# Nanobody Swaps Against an SCP2 Domain-Containing Protein

The target is an SCP2 domain-containing protein from Patulibacter.

Target sequence: MLFTTADDVHESLGRLLQELAVDPDLGARLTHLDTVVQLKCRHPDATVTLVARSAEPARVALGEPGEDVPEPDVVLTMDADVAHHLWLGHQNVAIGVARGFIQAKGDSRKVLDLLGLTGEIVPRYEQLLRAAGREDLLATVAS

Starting nanobody, numbered sequentially along the chain: QVQLVESGGGLVQPGRSLRLSCAASGYDHEFIVMAWYRQAPGKQRELVASILLEDITVYADSVKGRFTISRDNGKNTVYLQMNSLKPEDTAVYYCNVDFEEYWGQGTQVTVSS

Predicted complex (target, then binder):
């Protein structure tokens, strides 16, 4: 496993979503889609929810959602290692969904729109890992 | 309440074809992924084919080139066209949608001379 604790996931994959939410371009595109996306990781168990409603600034809730977190339009379930390779561009999202490595449930039109945005994430995740001193996680992608 | 009804199975000779269909009822939304699995006696259930959107398909190596998965737009129906059937394709075939844990009765496919 590349990640040991839920905090490891929140400080990497969760932080990525937080950066997307405030990005002037990607954040605006997400709020335009009016989408609540929940990422449920396994091994370790960790939950991150992106709330991107059109009437409000986008935000991210870490951990089990409280009462202030809306019901998700889309739920993505995968191993944390799968999410890591996805955000590094080494896992094709559509193939991952078709093979069952990524379980996608919810509004099919919103899932399709989210699939279209995945290619813009790779350089952000690499930058985030370097800034957090986690270049060790980049080394695992050579294989 | 969700129900999955598989049909189209039967007994056929090697080299022949069958077309399976699966209708999902009790749902009020479109599925993102539809799939076919099979289980032979004494073996674990295995993925045969899956389809995400109308174009994105995955096949088990043992059926690639012989089987084709498809789905109807706007309907919750998935099909499996099985050509050049072999005795090793003998199994109960099940459909599945969006990785739900519920399974129907399946449809028996038997390939035998």
């Amino acid at each position: 496993m590349l990640f040991t604790t839920a905090d490891d996931v929140h400080e990497s994959l969760g932080r990525l979503l937080q950066e997307l939410a405030v990005d002037p371009d990607l954040g605006a595109r997400l709020t335009h889609l009016d989408t609540v996306v929940q990422l449920k990781c396994r091994h370790p168990d960790a939950t991150v929810t992106l709330v991107a409603r059109s009437a409000e600034p986008a935000r991210v809730a870490l951990g089990e959602p409280g009462e202030d977190v809306p019901e998700p339009d889309v739920v993505l379930t995968m191993d944390a290692d799968v999410a890591h390779h996805l955000w590094l561009g080494h896992q094709n999202v559509a193939i991952g969904v078709a093979r069952g490595f990524i379980q996608a449930k919810g509004d099919s039109r919103k899932v399709l729109d989210l699939l279209g945005l995945t290619g813009e994430i790779v350089p952000r995740y690499e930058q985030l890992l370097r800034a957090a001193g986690r270049e060790d996680l980049l080394a695992t992608v050579a294989s | 309440q969700v129900q999955l009804v598989e049909s189209g199975g039967g007994l056929v000779q090697p080299g022949r074809s069958l077309r399976l269909s699966c209708a999902a009822s009790g749902y009020d939304h479109e599925f993102i992924v539809m799939a076919w699995y099979r289980q032979a006696p004494g073996k674990q259930r295995e993925l045969v084919a899956s389809i995400l959107l109308e174009d994105i398909t995955v096949y088990a190596d043992s059926v690639k080139g012989r089987f084709t998965i498809s789905r109807d737009n706007g309907k919750n129906t998935v099909y499996l066209q099985m050509n050049s059937l072999k005795p090793e394709d003998t199994a109960v075939y099940y459909c599945n949608v969006d990785f739900e844990e519920y399974w129907g009765q399946g449809t028996q496919v038997t390939v035998s001379s």

Everything said here about structure and binding is computed, not measured at the bench.

## Across the three binding loops

Round 1 is V33W, in CDR1. Binding to the target is what is examined for the V33W variant, and the predicted result is a loss relative to the reference, which at this point is the starting design. The swap trades a mid-sized greasy side chain for the largest aromatic one. The model cannot settle how either version sits on the target, so no contact explains the drop. The reference stays as it is.

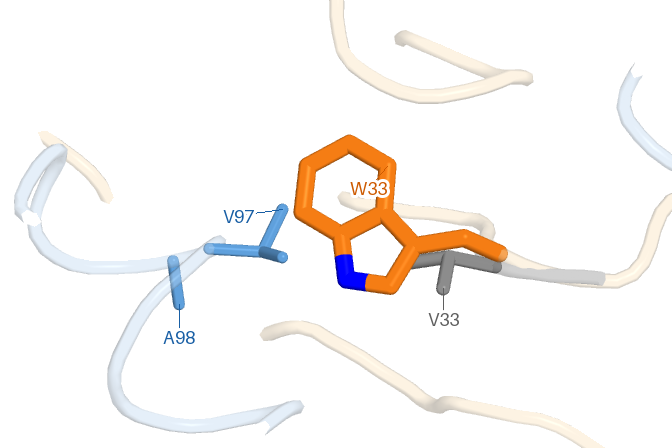
V33W in close-up, with the old side chain in gray, the new one in orange and the target's V97 and A98 in blue; the old binder is laid onto the new pose. Throughout, dashed lines are the polar contacts of just the one model drawn; a bond that most other predictions lack is treated as absent in the text.

Round 2 pairs S50G in CDR2 with F99L in CDR3. S50G with F99L — call: worse, in predicted binding. Glycine removes the serine's hydroxyl, and leucine keeps position 99 greasy but gives up the aromatic ring. Again neither version has a dependable placement, and the pair cannot be split into separate effects. The reference is unchanged.

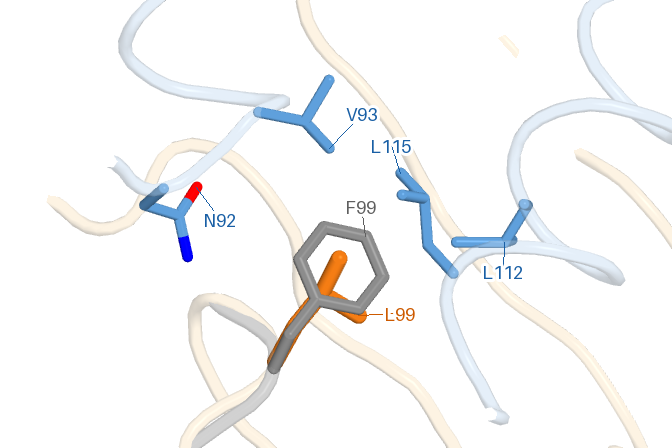
F99L in close-up, with the target's N92, V93, L112 and L115; the old binder is laid onto the new pose.

Round 3 pairs E30F in CDR1 with D98H in CDR3. From what the model says, E30F and D98H together likely diminish binding. Both swaps remove an acidic side chain, so the binder loses negative charge in two loops at once. Whether that is the cause stays open, because the model still offers no reliable pose. The swaps are dropped.

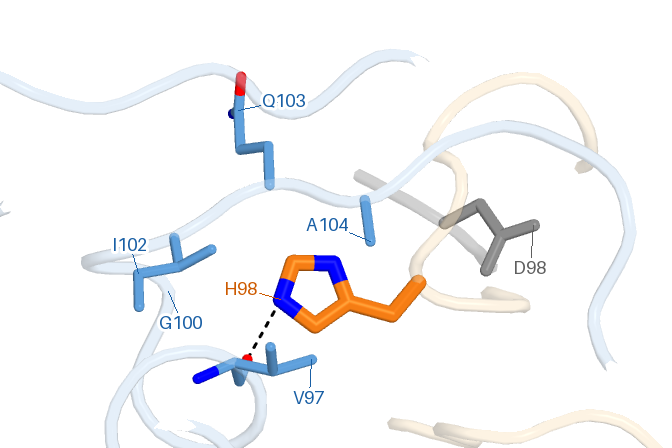
D98H in close-up, with the target's V97, G100, I102, Q103 and A104.

Round 4 pairs S50M with I56L, both in CDR2. Predicted affinity for the double variant goes down. S50M replaces a small polar side chain with a long greasy one, while I56L only changes the shape of a greasy one. S50M is the more drastic change, but that doesn't prove it is to blame, and there are no firm contacts to consult. The reference holds.

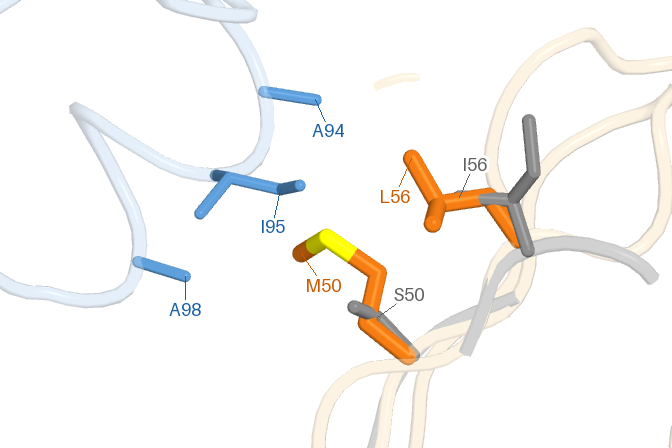
S50M and I56L in close-up, with the target's A94, I95 and A98; the old binder is laid onto the new pose.

Round 5 pairs S50D with V58S, again in CDR2. Seemingly, the double variant's predicted affinity for the target, compared with that of the reference, is lower. One swap adds a negative charge and the other turns a greasy side chain polar. With the placement uncertain before and after, the contacts cannot say which matters. Neither swap is kept.

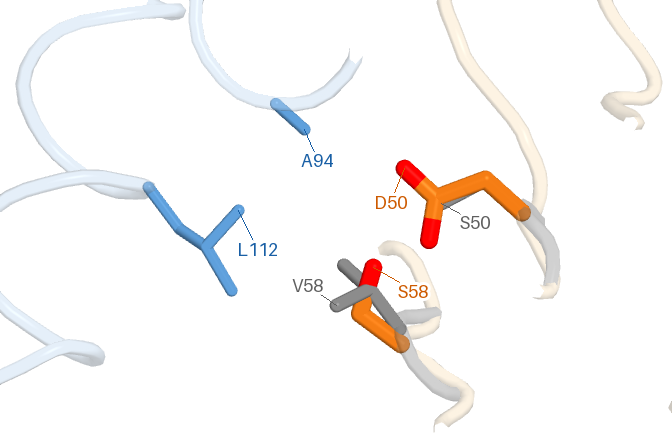
V58S and S50D in close-up, with the target's A94 and L112; the old binder is laid onto the new pose.

Round 6 is L52D, in the middle of CDR2. If L52D were made, predicted binding to the target would probably be compromised. Leucine is greasy and aspartate is charged, so this swap reverses the character of the position. A charge would be costly if the leucine faces a greasy patch, but without a trustworthy pose that is only a guess. The reference stands.

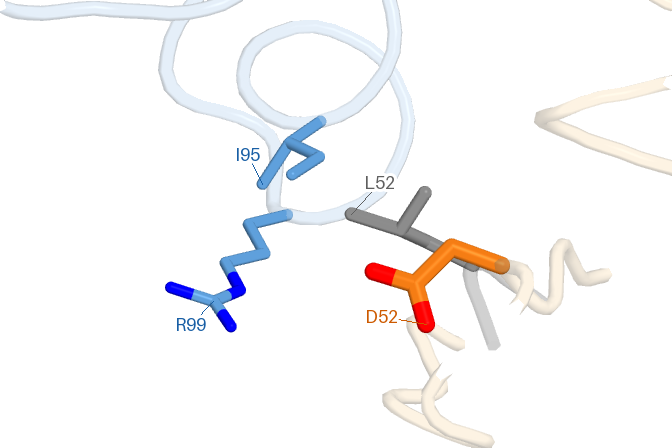
L52D in close-up, with the target's I95 and R99; the old binder is laid onto the new pose.

## The CDR2 loop

Round 7 pairs E54D with I56T. Binding to the target is what is examined for this double variant, and the predicted result is a gain over the reference. Contacts now appear. T56 rests against the target's A94 and I95, on a helix, and D54 just reaches A94. Threonine is smaller and more polar than isoleucine, which may suit a close approach to that helix. The swaps came together, so neither earns the credit alone. Both are carried forward in the new reference.

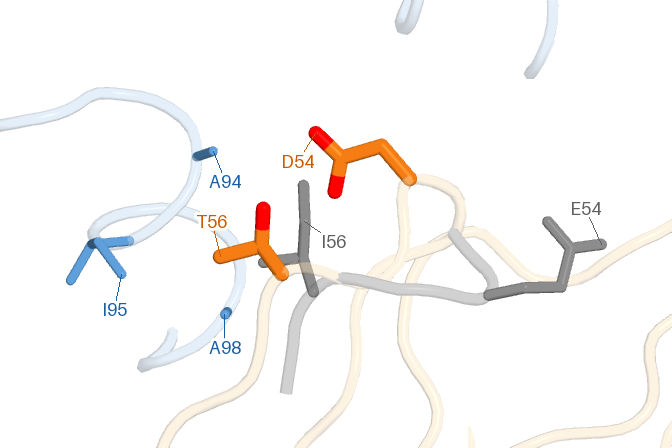
I56T and E54D in close-up, with the target's A94, I95 and A98.

Round 8 pairs L52I in CDR2 with D98A in CDR3. L52I with D98A — call: much worse, in predicted binding. In the reference, L52 lies against the target's A94 and V97, while D98 has no lasting contact. In the variant the pose dissolves. Isoleucine is as greasy as leucine but branches differently, so shape may matter at 52, though D98A could share the blame. The reference is kept.

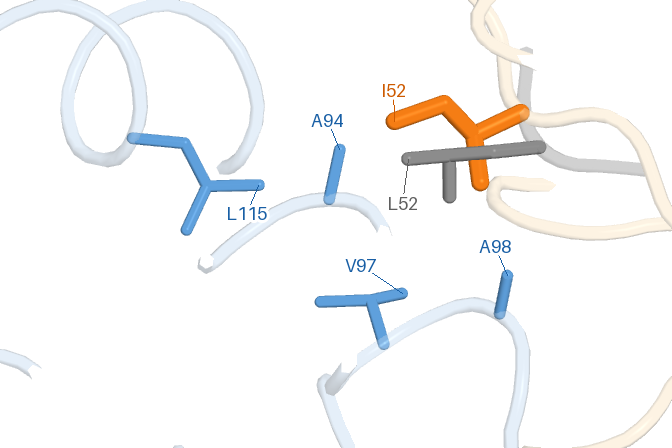
L52I in close-up, with the target's A94, V97, A98 and L115.

Round 9 is S50N. From what the model says, S50N likely diminishes binding, and by a large margin. The side chain of S50 hydrogen-bonds to the backbone of the target's A98. Asparagine can also hydrogen-bond, yet the confident pose is lost. A likely reason is size: asparagine is bulkier than serine. The reference keeps its serine.

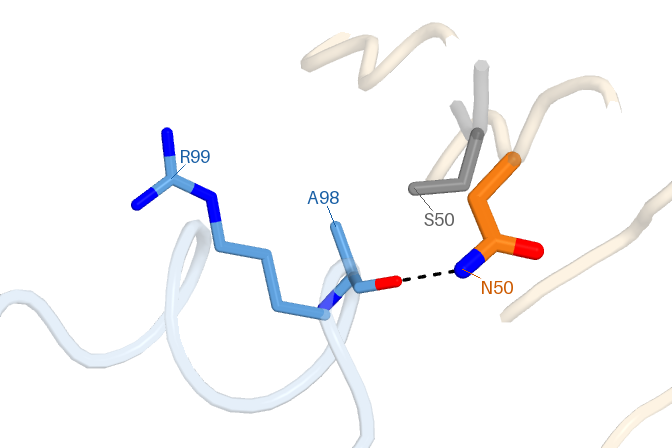
S50N in close-up, with the target's A98 and R99.

Round 10 is S50L, at the same position. Predicted affinity for the S50L variant goes down steeply. Leucine is bulkier than serine and its side chain cannot hydrogen-bond, so the link to A98's backbone has no replacement. The pose is lost here too, and the reference is unchanged.

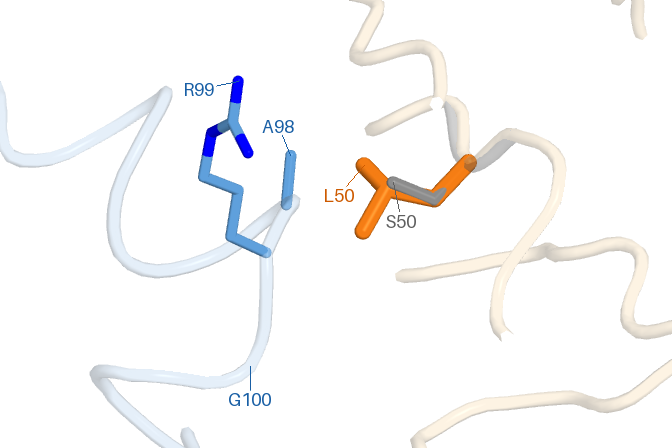
S50L in close-up, with the target's A98, R99 and G100; the variant is laid onto the earlier design's pose.

## CDR3 and CDR1

Round 11 is F99R, in CDR3. Seemingly, the F99R variant's predicted affinity for the target, compared with that of the reference, is about the same. The phenylalanine lies against the target's G100. The arginine side chain instead hydrogen-bonds to the backbone of the target's V97 and A98. Meanwhile the binder's K64 comes close to the target's R99, and two positive charges repel. Gain and cost may roughly cancel. The swap is not carried forward.

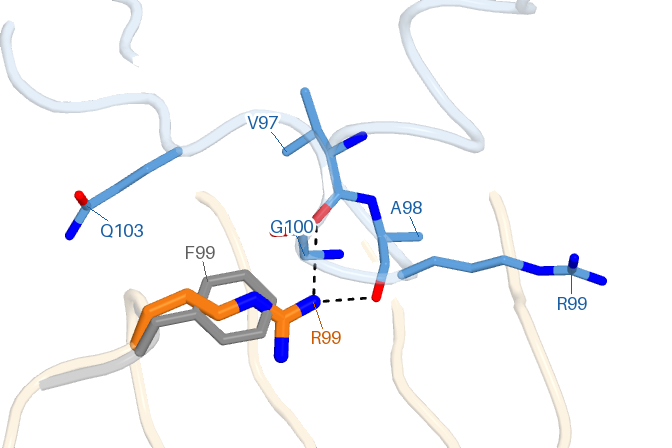
F99R in close-up, with the target's V97, A98, R99, G100 and Q103.

Round 12 is I32F, in CDR1. If I32F were made, predicted binding to the target would probably be improved. I32 touches the target's A104, S108 and V111. F32 gives up A104 but reaches V97, L112 and L115 while keeping S108 and V111, and its backbone hydrogen-bonds to S108. The larger aromatic ring probably covers more of this greasy surface. E30's backbone also gains a bond to S108, and F99 now meets V97. These gains come despite K64 sitting near the target's R99. F32 joins the reference.

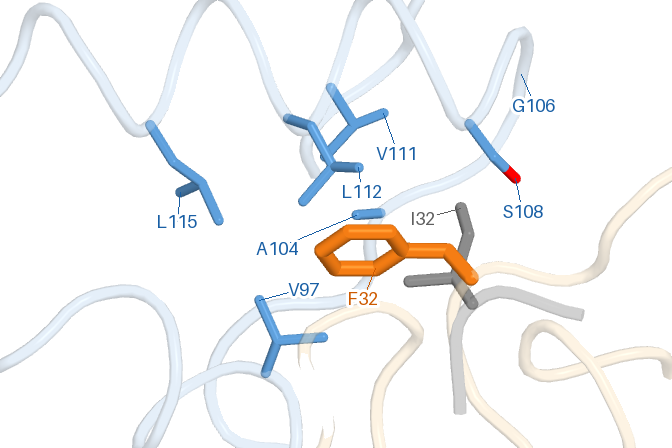
I32F in close-up, with the target's V97, A104, G106, S108, V111, L112 and L115.

Round 13 pairs E30D with F32I, both in CDR1. Binding to the target is what is examined for this double variant, and the predicted result is a large loss relative to the reference. Both positions had backbone hydrogen bonds to the target's S108, and F32 had its broad greasy contact. None of this survives in a dependable pose. Isoleucine offers less surface than phenylalanine, but the shorter acid at 30 may also contribute. The reference stays.

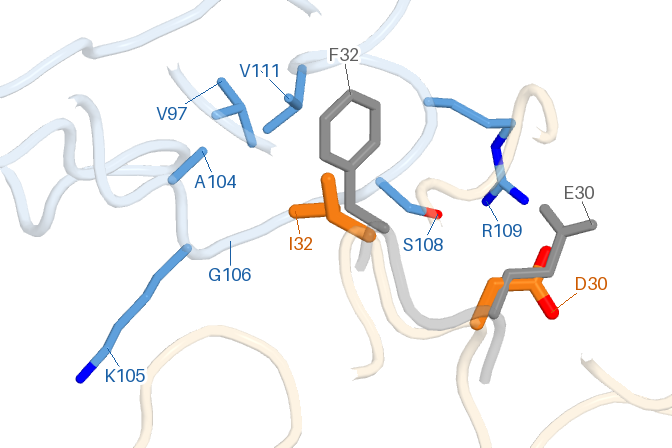
F32I and E30D in close-up, with the target's V97, A104, K105, G106, S108, R109 and V111.

Round 14 pairs V33A in CDR1 with E100D in CDR3. V33A with E100D — call: better, in predicted binding. V33 only grazed the target's V97, and A33 has no lasting contact, so little is given up there. D100 forms a salt bridge with the target's K105, a pairing of opposite charges that E100 did not make. Around it, D98's backbone bonds to Q103, F99 shifts from V97 and Q103 onto A98 and R99, and K64 no longer crowds R99. The new salt bridge plausibly helps, but the swaps were not tested apart. Both enter the reference.

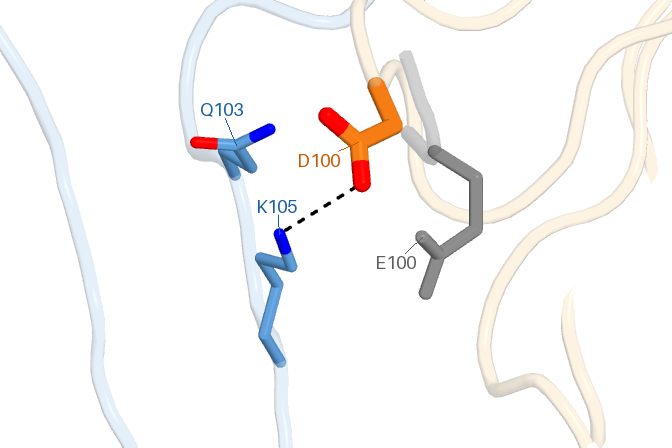
E100D in close-up, with the target's Q103 and K105.

## Revisiting CDR2, CDR1 and CDR3

Round 15 is L52P. From what the model says, L52P likely diminishes binding, and strongly. In the reference, L52 lies against the target's A94, V97 and A98. Proline is smaller and stiffens the loop, so it probably cannot fill the same space. No confident pose remains, and leucine is retained.

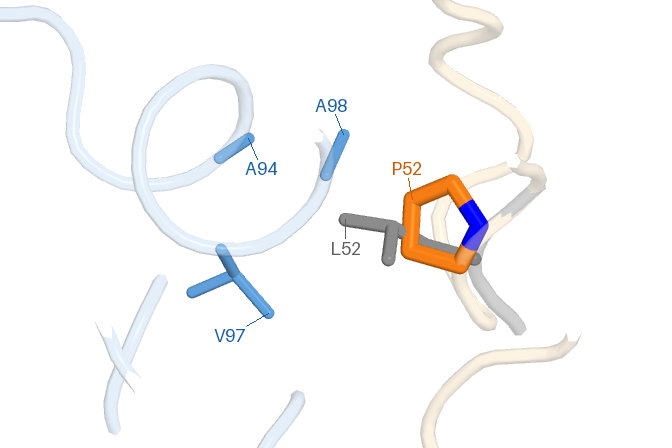
L52P in close-up, with the target's A94, V97 and A98; the variant is laid onto the earlier design's pose.

Round 16 is F32I, this time alone. Predicted affinity for the F32I variant goes down by a large margin. I32 still touches the target's S108 and V111, and adds A104 and K105, but it loses V97, L112, L115 and the backbone bond to S108. E30's salt bridge with R109 and L53's contacts with S108 and R109 vanish as well. The smaller side chain probably leaves greasy surface uncovered. F32 stays.

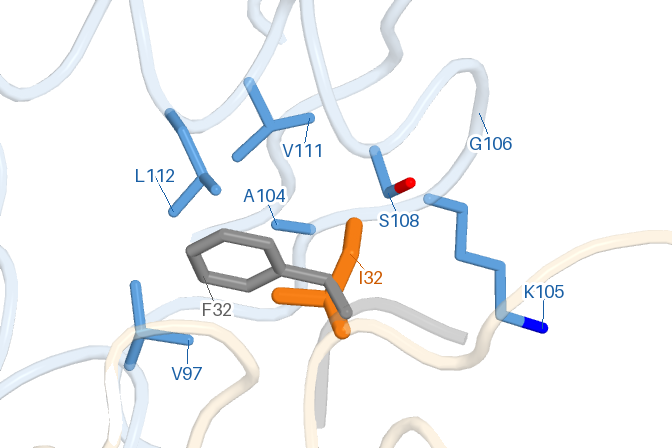
F32I in close-up, with the target's V97, A104, K105, G106, S108, V111 and L112.

Round 17 is F31H. Seemingly, the F31H variant's predicted affinity for the target, compared with that of the reference, is much lower. Both side chains only skim the target's S108. The one recorded loss is elsewhere, in D98's backbone bond to Q103. That hardly accounts for so large a drop, so the cause remains unclear. The reference keeps F31.

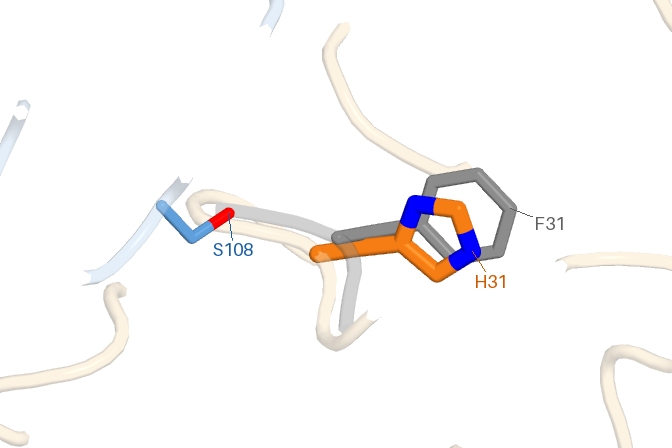
F31H in close-up, with the target's S108.

Round 18 is D98R. If D98R were made, predicted binding to the target would probably be badly compromised. D98's backbone bond to Q103 disappears along with the settled pose. The swap also turns a negative side chain positive in a loop that meets the target's R99 and K105, so repulsion is a reasonable suspicion. The reference is not changed.

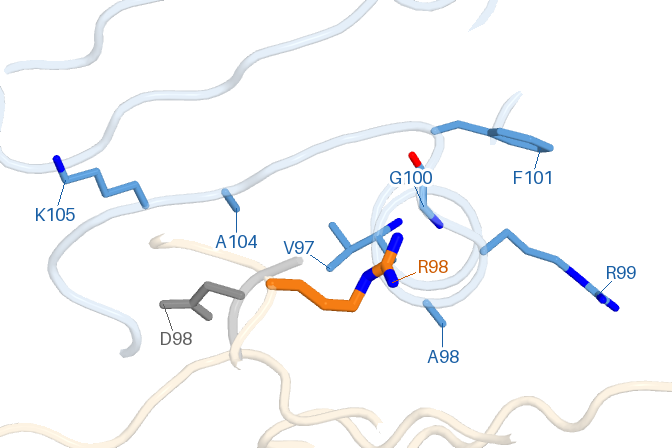
D98R in close-up, with the target's V97, A98, R99, G100, F101, A104 and K105.

The overall best is therefore the reference from round 14, which carries I32F, V33A, E54D, I56T and E100D. It is predicted to bind far better than the starting design, in a confident pose.

Final design: QVQLVESGGGLVQPGRSLRLSCAASGYDHEFFAMAWYRQAPGKQRELVASILLDDTTVYADSVKGRFTISRDNGKNTVYLQMNSLKPEDTAVYYCNVDFDEYWGQGTQVTVSS

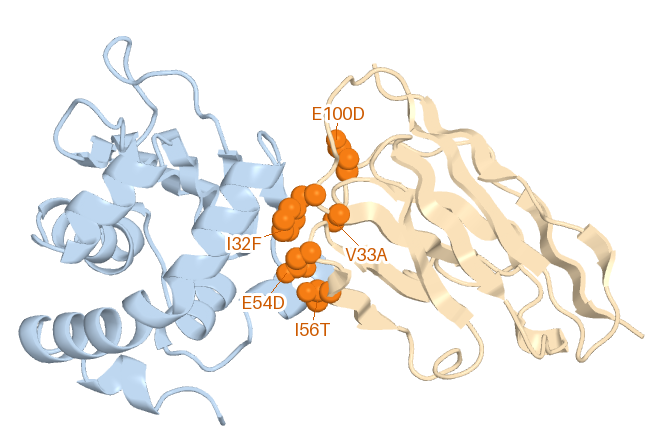
The whole final complex, with the target in pale blue, the binder in pale orange, and the side chains that differ from the start as orange spheres.

## What this target wants from a binder

The predictions favor a greasy core flanked by well-placed polar contacts. At position 32 they favor a large aromatic side chain against the target's V97, V111, L112 and L115; isoleucine does worse there, even when tested alone. At 52 they favor leucine against A94, V97 and A98, and no replacement tried, whether charged, branched differently or rigid, does as well.

Position 50 calls for something small that can hydrogen-bond to A98's backbone. Serine does both, and every substitute fares worse, though glycine, methionine and aspartate were tried only alongside other swaps. Threonine at 56 and aspartate at 54 look favorable as a pair.

The target's positive residues reward acids: D100 pairs with K105, and E30 with R109. Keeping D98 also looks wise. Arginine there is predicted to be very harmful, while histidine and alanine were tested only in pairs. Position 99 seems more forgiving, since arginine roughly matches phenylalanine.

What to avoid, then, is bulk at 50, charge or proline at 52, a smaller side chain at 32, and positive charge at 98. F31 is also best left alone, although the contacts do not show why.